Nanobody variants against a KTSC domain-containing protein

Target, a KTSC domain-containing protein: MALDPIDSDALDGASYDPRTRTLTVSFESGGVYEYYEVDPELVELLERSQPHPWSVVGEDVRAHRFRRIG

Starting nanobody binder, numbered sequentially along its chain: QVQLQESGGGLVQPGGSLRLSCAASGFTITDSAMSWVRQAPGEGREWVSSIYVHYGSTWYADSVKGRFTIARDNVKNTLYLLMDSLKSDDTAVYYCAKPVPGDGGPPEYYWGQGTQVTVSS

Backbone model:
Amino acid sequence: MALDPIDSDALDGASYDPRTRTLTVSFESGGVYEYYEVDPELVELLERSQPHPWSVVGEDVRAHRFRRIG
Amino acid sequence: QVQLQESGGGLVQPGGSLRLSCAASGFTITDSAMSWVRQAPGEGREWVSSIYVHYGSTWYADSVKGRFTIARDNVKNTLYLLMDSLKSDDTAVYYCAKPVPGDGGPPEYYWGQGTQVTVSS
Repeated sequence: MALDPIDSDALDGASYDPRTRTLTVSFESGGVYEYYEVDPELVELLERSQPHPWSVVGEDVRAHRFRRIG
Repeated sequence: QVQLQESGGGLVQPGGSLRLSCAASGFTITDSAMSWVRQAPGEGREWVSSIYVHYGSTWYADSVKGRFTIARDNVKNTLYLLMDSLKSDDTAVYYCAKPVPGDGGPPEYYWGQGTQVTVSS
């Protein structure tokens, strides 16, 4: 499920699949990453933390298993 | 400077218990997400457990759920991994990890030097 447009200097976009609990993040600097087993509560915090969501939740997200996909 | 120093590993029998410590300096441990990651010989790194900042939640890999507990000690600025019911499959070097701060970019981490846990009868 694609998230609402993100107002962030760091992120180009994000999407979340609640069935697999996978958060996909695209960085402005390049690179696309899947973060696994991410709770919906953290995704809700990301969405309401604009305009700098990554400086709020980025450390929590990066403490998940991940894979680069792009 | 951020520094992480693991300790508490050792040789233990199956079914035994250990407590690993990760002493942190250069930041306040309650202000950062932190993880334990292990690496068995000849294998890649496996994420074991994480503790988060903004909603107090913890995460455990299925292989350790119910046996391991992650916790912070704010006074000692130290991260713990309490390991119970140890199995031979838990044999690995255990690292603590902290995400590098920043507004963007790919995941980077500070790592400790690791502490060896060996479960052997």

Every structure and outcome here is a computed prediction, and no binding has been measured.

Round 1. Could D103N give the binder a tighter hold on the target?

Prediction: No, the hold stays similar, and the starting design remains the running best. Whether charged or neutral, this residue in the binder's CDR3 loop only grazes target A10 and W54, so its charge seems to matter little.

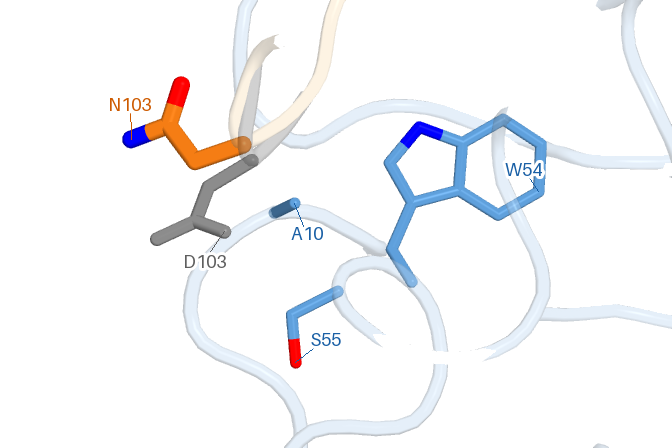
Binder D103N near target A10 and W54, with the old side chain gray, the new one orange and target residues blue. Each close-up shows one of several predicted models, with close polar atoms joined by dashes; the text goes by what most predictions agree on, which may be fewer bonds.

Round 2. Is A33R harmful or helpful to the complex?

Prediction: Very harmful. Binder A33, in CDR1, rests against target E59. Arginine might seem a natural partner for that acid, but the variant cannot be placed reliably on the target. There may be too little room for so long a side chain.

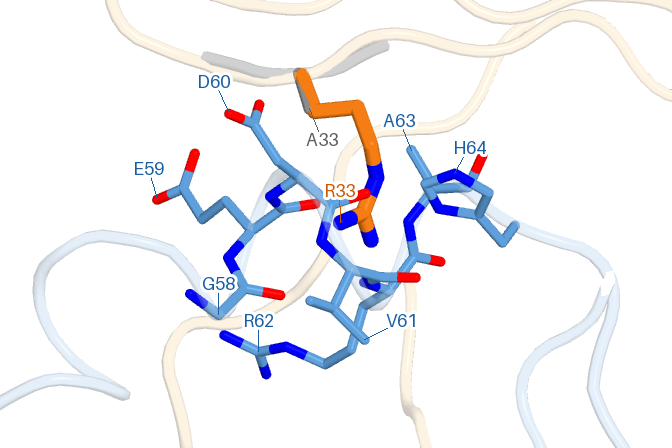
Binder A33R, overlaid on the earlier pose, with target E59, D60 and R62.

Round 3. Does the G105S variant bind less well than the running best?

Prediction: No, it is expected to bind better, and G105S is carried forward. The CDR3 glycine only brushes target F27 and S29. Serine settles against target F27 and Y33 and hydrogen-bonds to Y33 and the G30 backbone, which apparently outweighs some packing lost at binder H54, Y55 and P106.

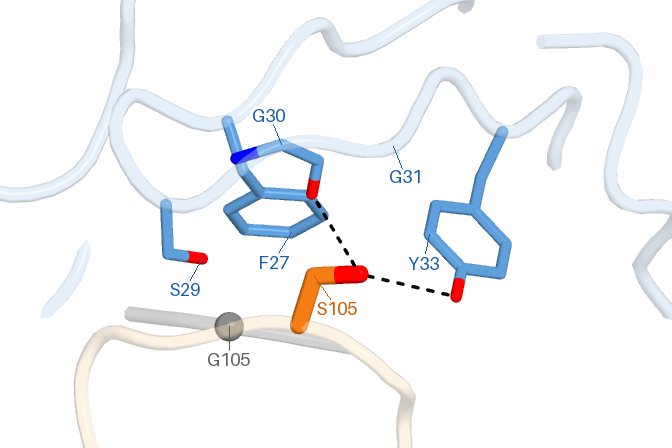
Binder G105S with target F27, G30 and Y33.

Round 4. Should I worry about what S105Y does to binding?

Prediction: No, it seems to leave modelled binding alone, so serine stays. Tyrosine spreads across target F27, S29, G31 and Y33, replacing serine's hydrogen bonds with one to target R68. The broader packing may make this an even trade.

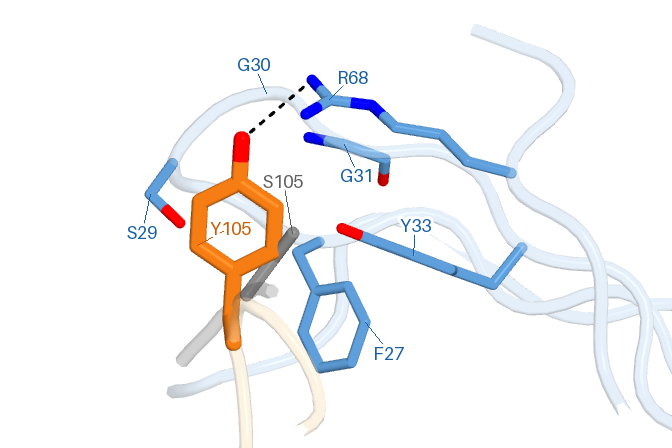
Binder S105Y with target F27, S29, G31, Y33 and R68.

Round 5. What does G102W do to the interaction with the target?

Prediction: It loosens the interaction. The backbone of this CDR3 glycine hydrogen-bonds to target R62. Tryptophan instead lies against target F27, W54 and R62, while binder S105 loses its packing and its bond to target G30. The large ring probably unsettles the loop.

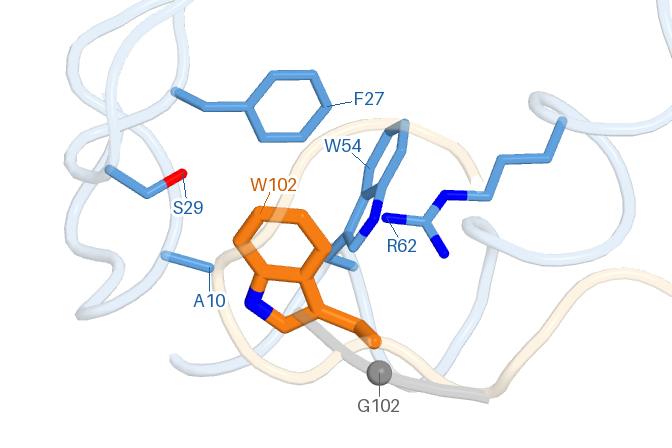
Binder G102W with target F27, W54 and R62.

Round 6. Could G102L tighten the binder's hold?

Prediction: No, the computed hold is looser, and glycine stays. Leucine preserves the backbone bond to target R62, so the contacts do not explain the decline. Since tryptophan also fares worse, the loop may need glycine's small size or backbone freedom.

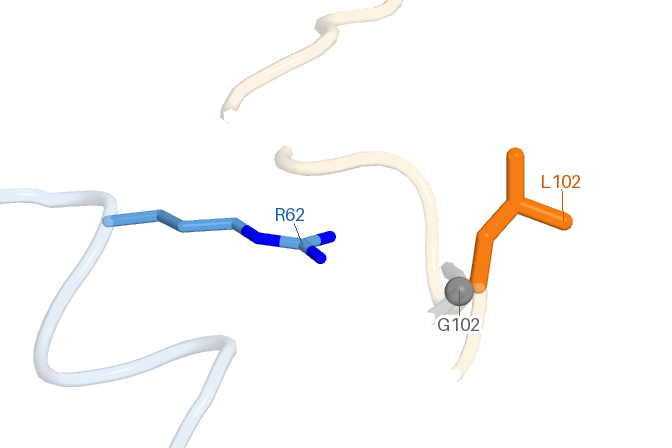
Binder G102L with target R62.

Round 7. Does Y55K harm or help the complex?

Prediction: It helps, and Y55K joins G105S. Before the mutation, this CDR2 tyrosine leans on target E41 and hydrogen-bonds to target R48. Lysine finds no lasting partner, leaving the gain unexplained by direct contacts.

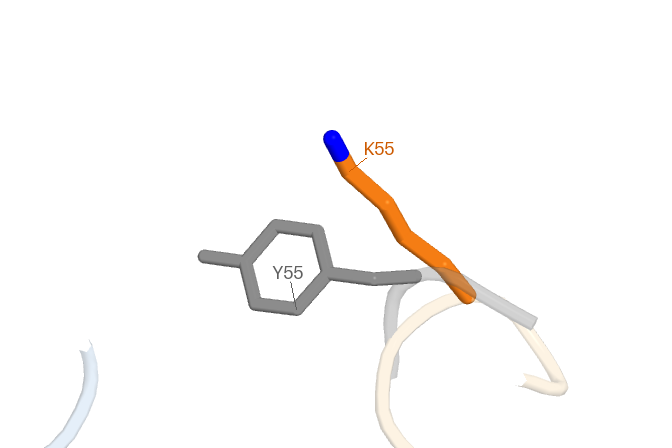
Binder Y55K, with the old binder overlaid on the new pose and no target residue near enough to draw.

Round 8. Does the Y52H variant bind less well than the running best?

Prediction: Yes, it is expected to bind far less well. Binder Y52, in CDR2, sits against target L42 and D60 and hydrogen-bonds to H64. Histidine still engages D60 and H64 but misses L42, and binder framework residue W47 loses its packing against target A63, H64 and F66. New polar contacts apparently cannot make up for that.

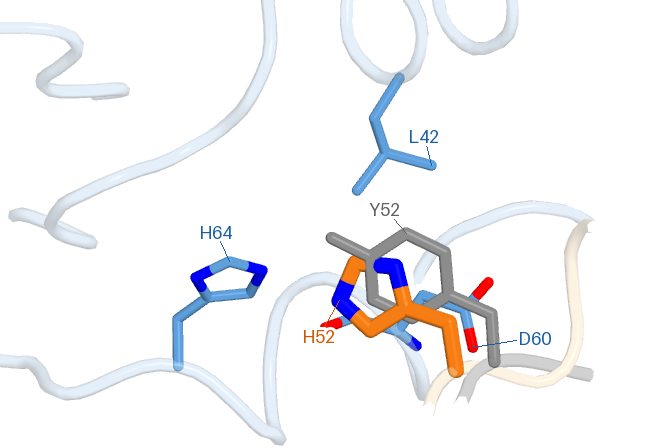
Binder Y52H with target L42, D60 and H64.

Round 9. Should I worry about what S50W does to binding?

Prediction: Yes, binding is predicted to worsen sharply. Binder S50, in CDR2, hydrogen-bonds to the backbone of target A63. With tryptophan, no dependable bound arrangement emerges, plausibly because a bulky ring replaces a small hydroxyl group at close quarters.

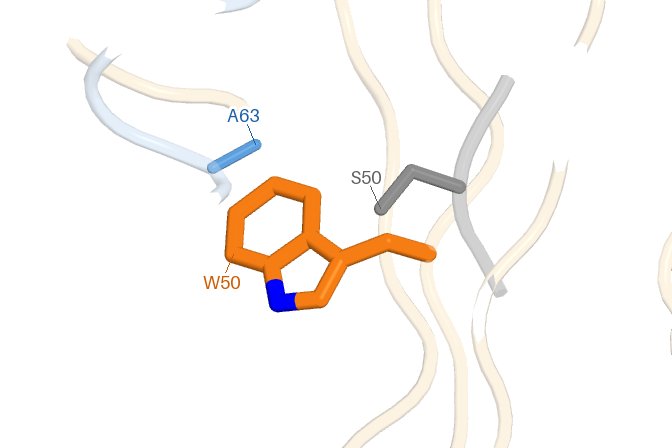
Binder S50W with target A63.

Round 10. What does W59T do to the interaction?

Prediction: It loosens the interaction greatly. Binder W59, in CDR2, covers target E37 and H64 and hydrogen-bonds to the E37 backbone. Threonine hardly reaches E37, and binder W47 also loses packing, suggesting that the large ring supports this whole patch.

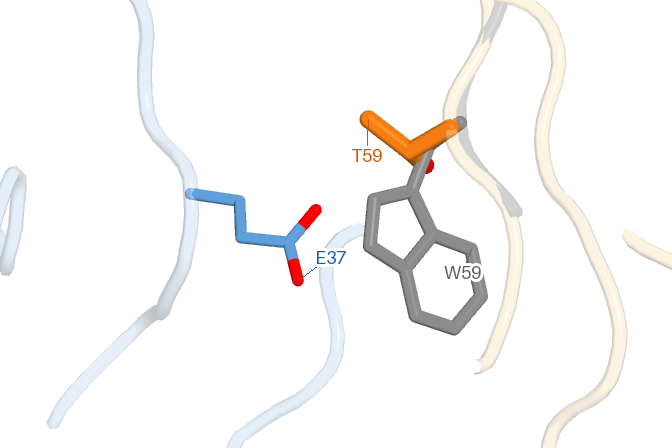
Binder W59T with target E37, the old binder overlaid on the new pose.

Round 11. Could A33L+Y52L give the binder a tighter hold?

Prediction: No, the computed hold is far looser. Binder A33 touches target E59 and bonds to it through the backbone, while binder Y52 meets target L42, D60 and H64. The variant has no trustworthy placement. Crowding at 33 or loss of the ring at 52 could be responsible, but the effects cannot be separated.

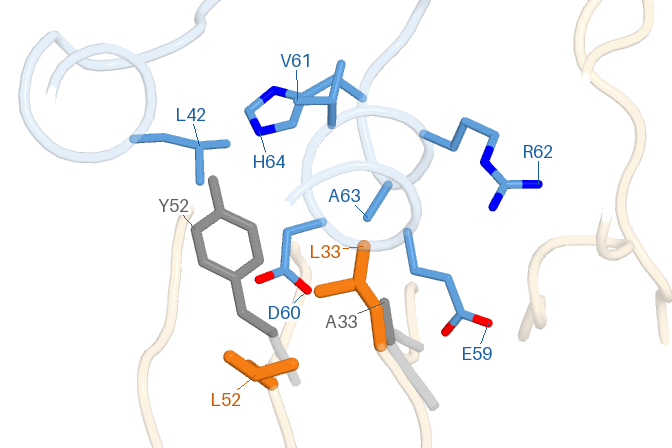
Binder A33L+Y52L, overlaid on the earlier pose, with target L42, E59, D60 and H64.

Round 12. Is Y109W harmful or helpful to the complex?

Prediction: Very harmful. Binder Y109, in CDR3, lies against target R62 and F66 and hydrogen-bonds to the R62 backbone. Tryptophan leaves the binder's position uncertain. Although both residues are aromatic, the site may depend on tyrosine's shape or hydroxyl.

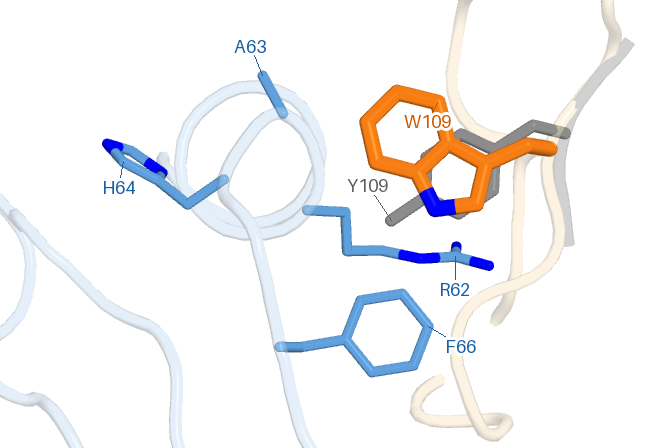
Binder Y109W with target R62 and F66.

Round 13. Does the P106T variant bind less well than the running best?

Prediction: No, modelled binding is about as good, and proline stays. Either residue merely skims target Y33 from CDR3. Nearby hydrogen bonds rearrange, but this side chain appears to contribute little.

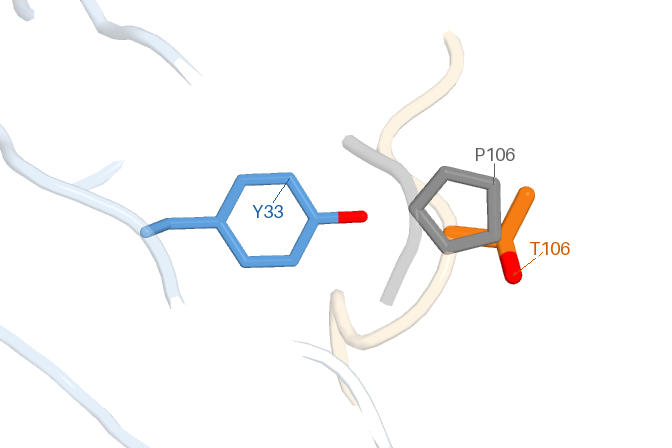
Binder P106T with target Y33.

Round 14. Should I worry about what S32K+V100A does to binding?

Prediction: No, it is expected to enhance binding, and both mutations enter the running best. In CDR1, lysine gives up serine's hydrogen bond to target E59 and makes no stable contact. In CDR3, alanine keeps valine's backbone bond to target R62. Binder V53 gains packing against target E59 and binder E108 a backbone bond to R62, while binder A33 loses its bond to E59. A subtle reseating may explain the gain, but neither mutation can be credited alone.

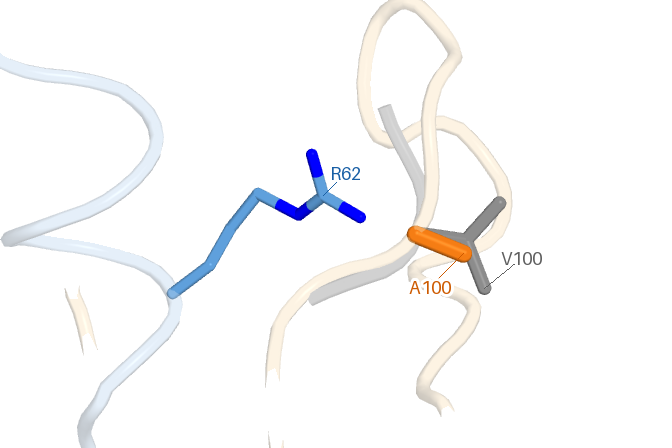
Binder V100A with target R62.

Round 15. What does Y52S do to the interaction?

Prediction: It loosens the interaction greatly. Serine loses tyrosine's contacts with target L42 and H64 and scarcely reaches D60. As with histidine, binder W47 loses packing too, so the full tyrosine side chain probably helps seat the surrounding surface.

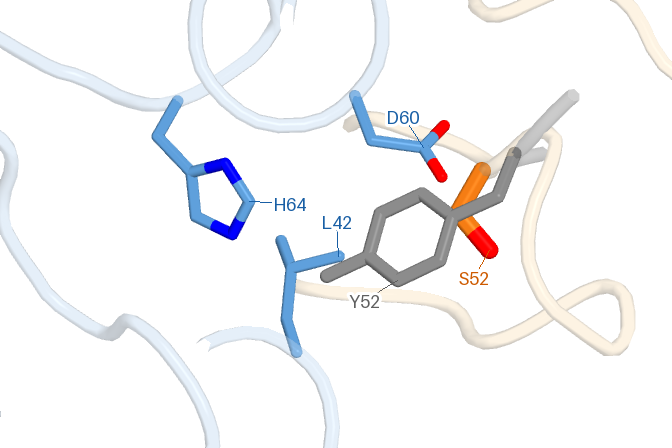
Binder Y52S with target L42, D60 and H64.

Round 16. Could P107R tighten the binder's hold?

Prediction: No, the computed hold is much looser. This CDR3 proline nestles against target Y33 and F66, whereas arginine makes no persistent contact. A compact, rigid ring likely suits these aromatic residues better than a flexible, charged chain.

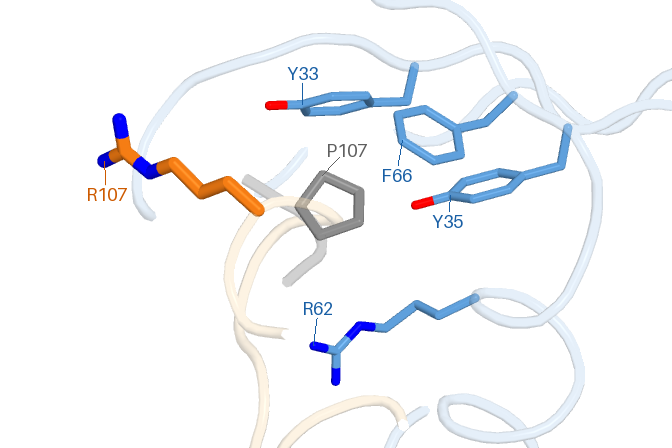
Binder P107R with target Y33, Y35, R62 and F66.

The best design overall carries S32K+Y55K+V100A+G105S and is predicted to bind far better than the start.

Its sequence: QVQLQESGGGLVQPGGSLRLSCAASGFTITDKAMSWVRQAPGEGREWVSSIYVHKGSTWYADSVKGRFTIARDNVKNTLYLLMDSLKSDDTAVYYCAKPAPGDGSPPEYYWGQGTQVTVSS

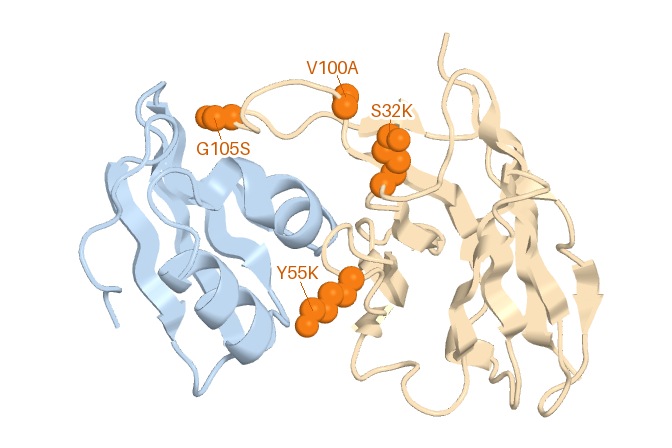
The whole final complex, with the target pale blue, the binder pale orange and side chains that differ from the start as orange spheres.

What does this target want from a binder?

The predictions favor a close fit around target residues 59 to 66, built on aromatic packing and hydrogen bonds that often involve backbone. Binder Y52 meets target L42, D60 and H64, binder W59 meets target E37 and H64, and binder Y109 meets target R62 and F66. Binder W47, never itself mutated, covers target A63 through F66.

They also favor compact binder residues: alanine at 33 beside target E59, serine at 50 bonding to target A63, glycine at 102, and proline at 107 against target Y33 and F66. At binder 105, serine improves on glycine beside target F27 and Y33, and tyrosine does about as well. Lysine is favored at binder 55, and at 32 together with A100, though neither lysine holds the target directly in the best design. Binder 103 and 106 tolerate the modest changes tried.

The predictions argue against adding bulk at binder 33, 50 or 102, shrinking the aromatics at 52 or 59, enlarging the one at 109, or putting a long charged side chain at 107.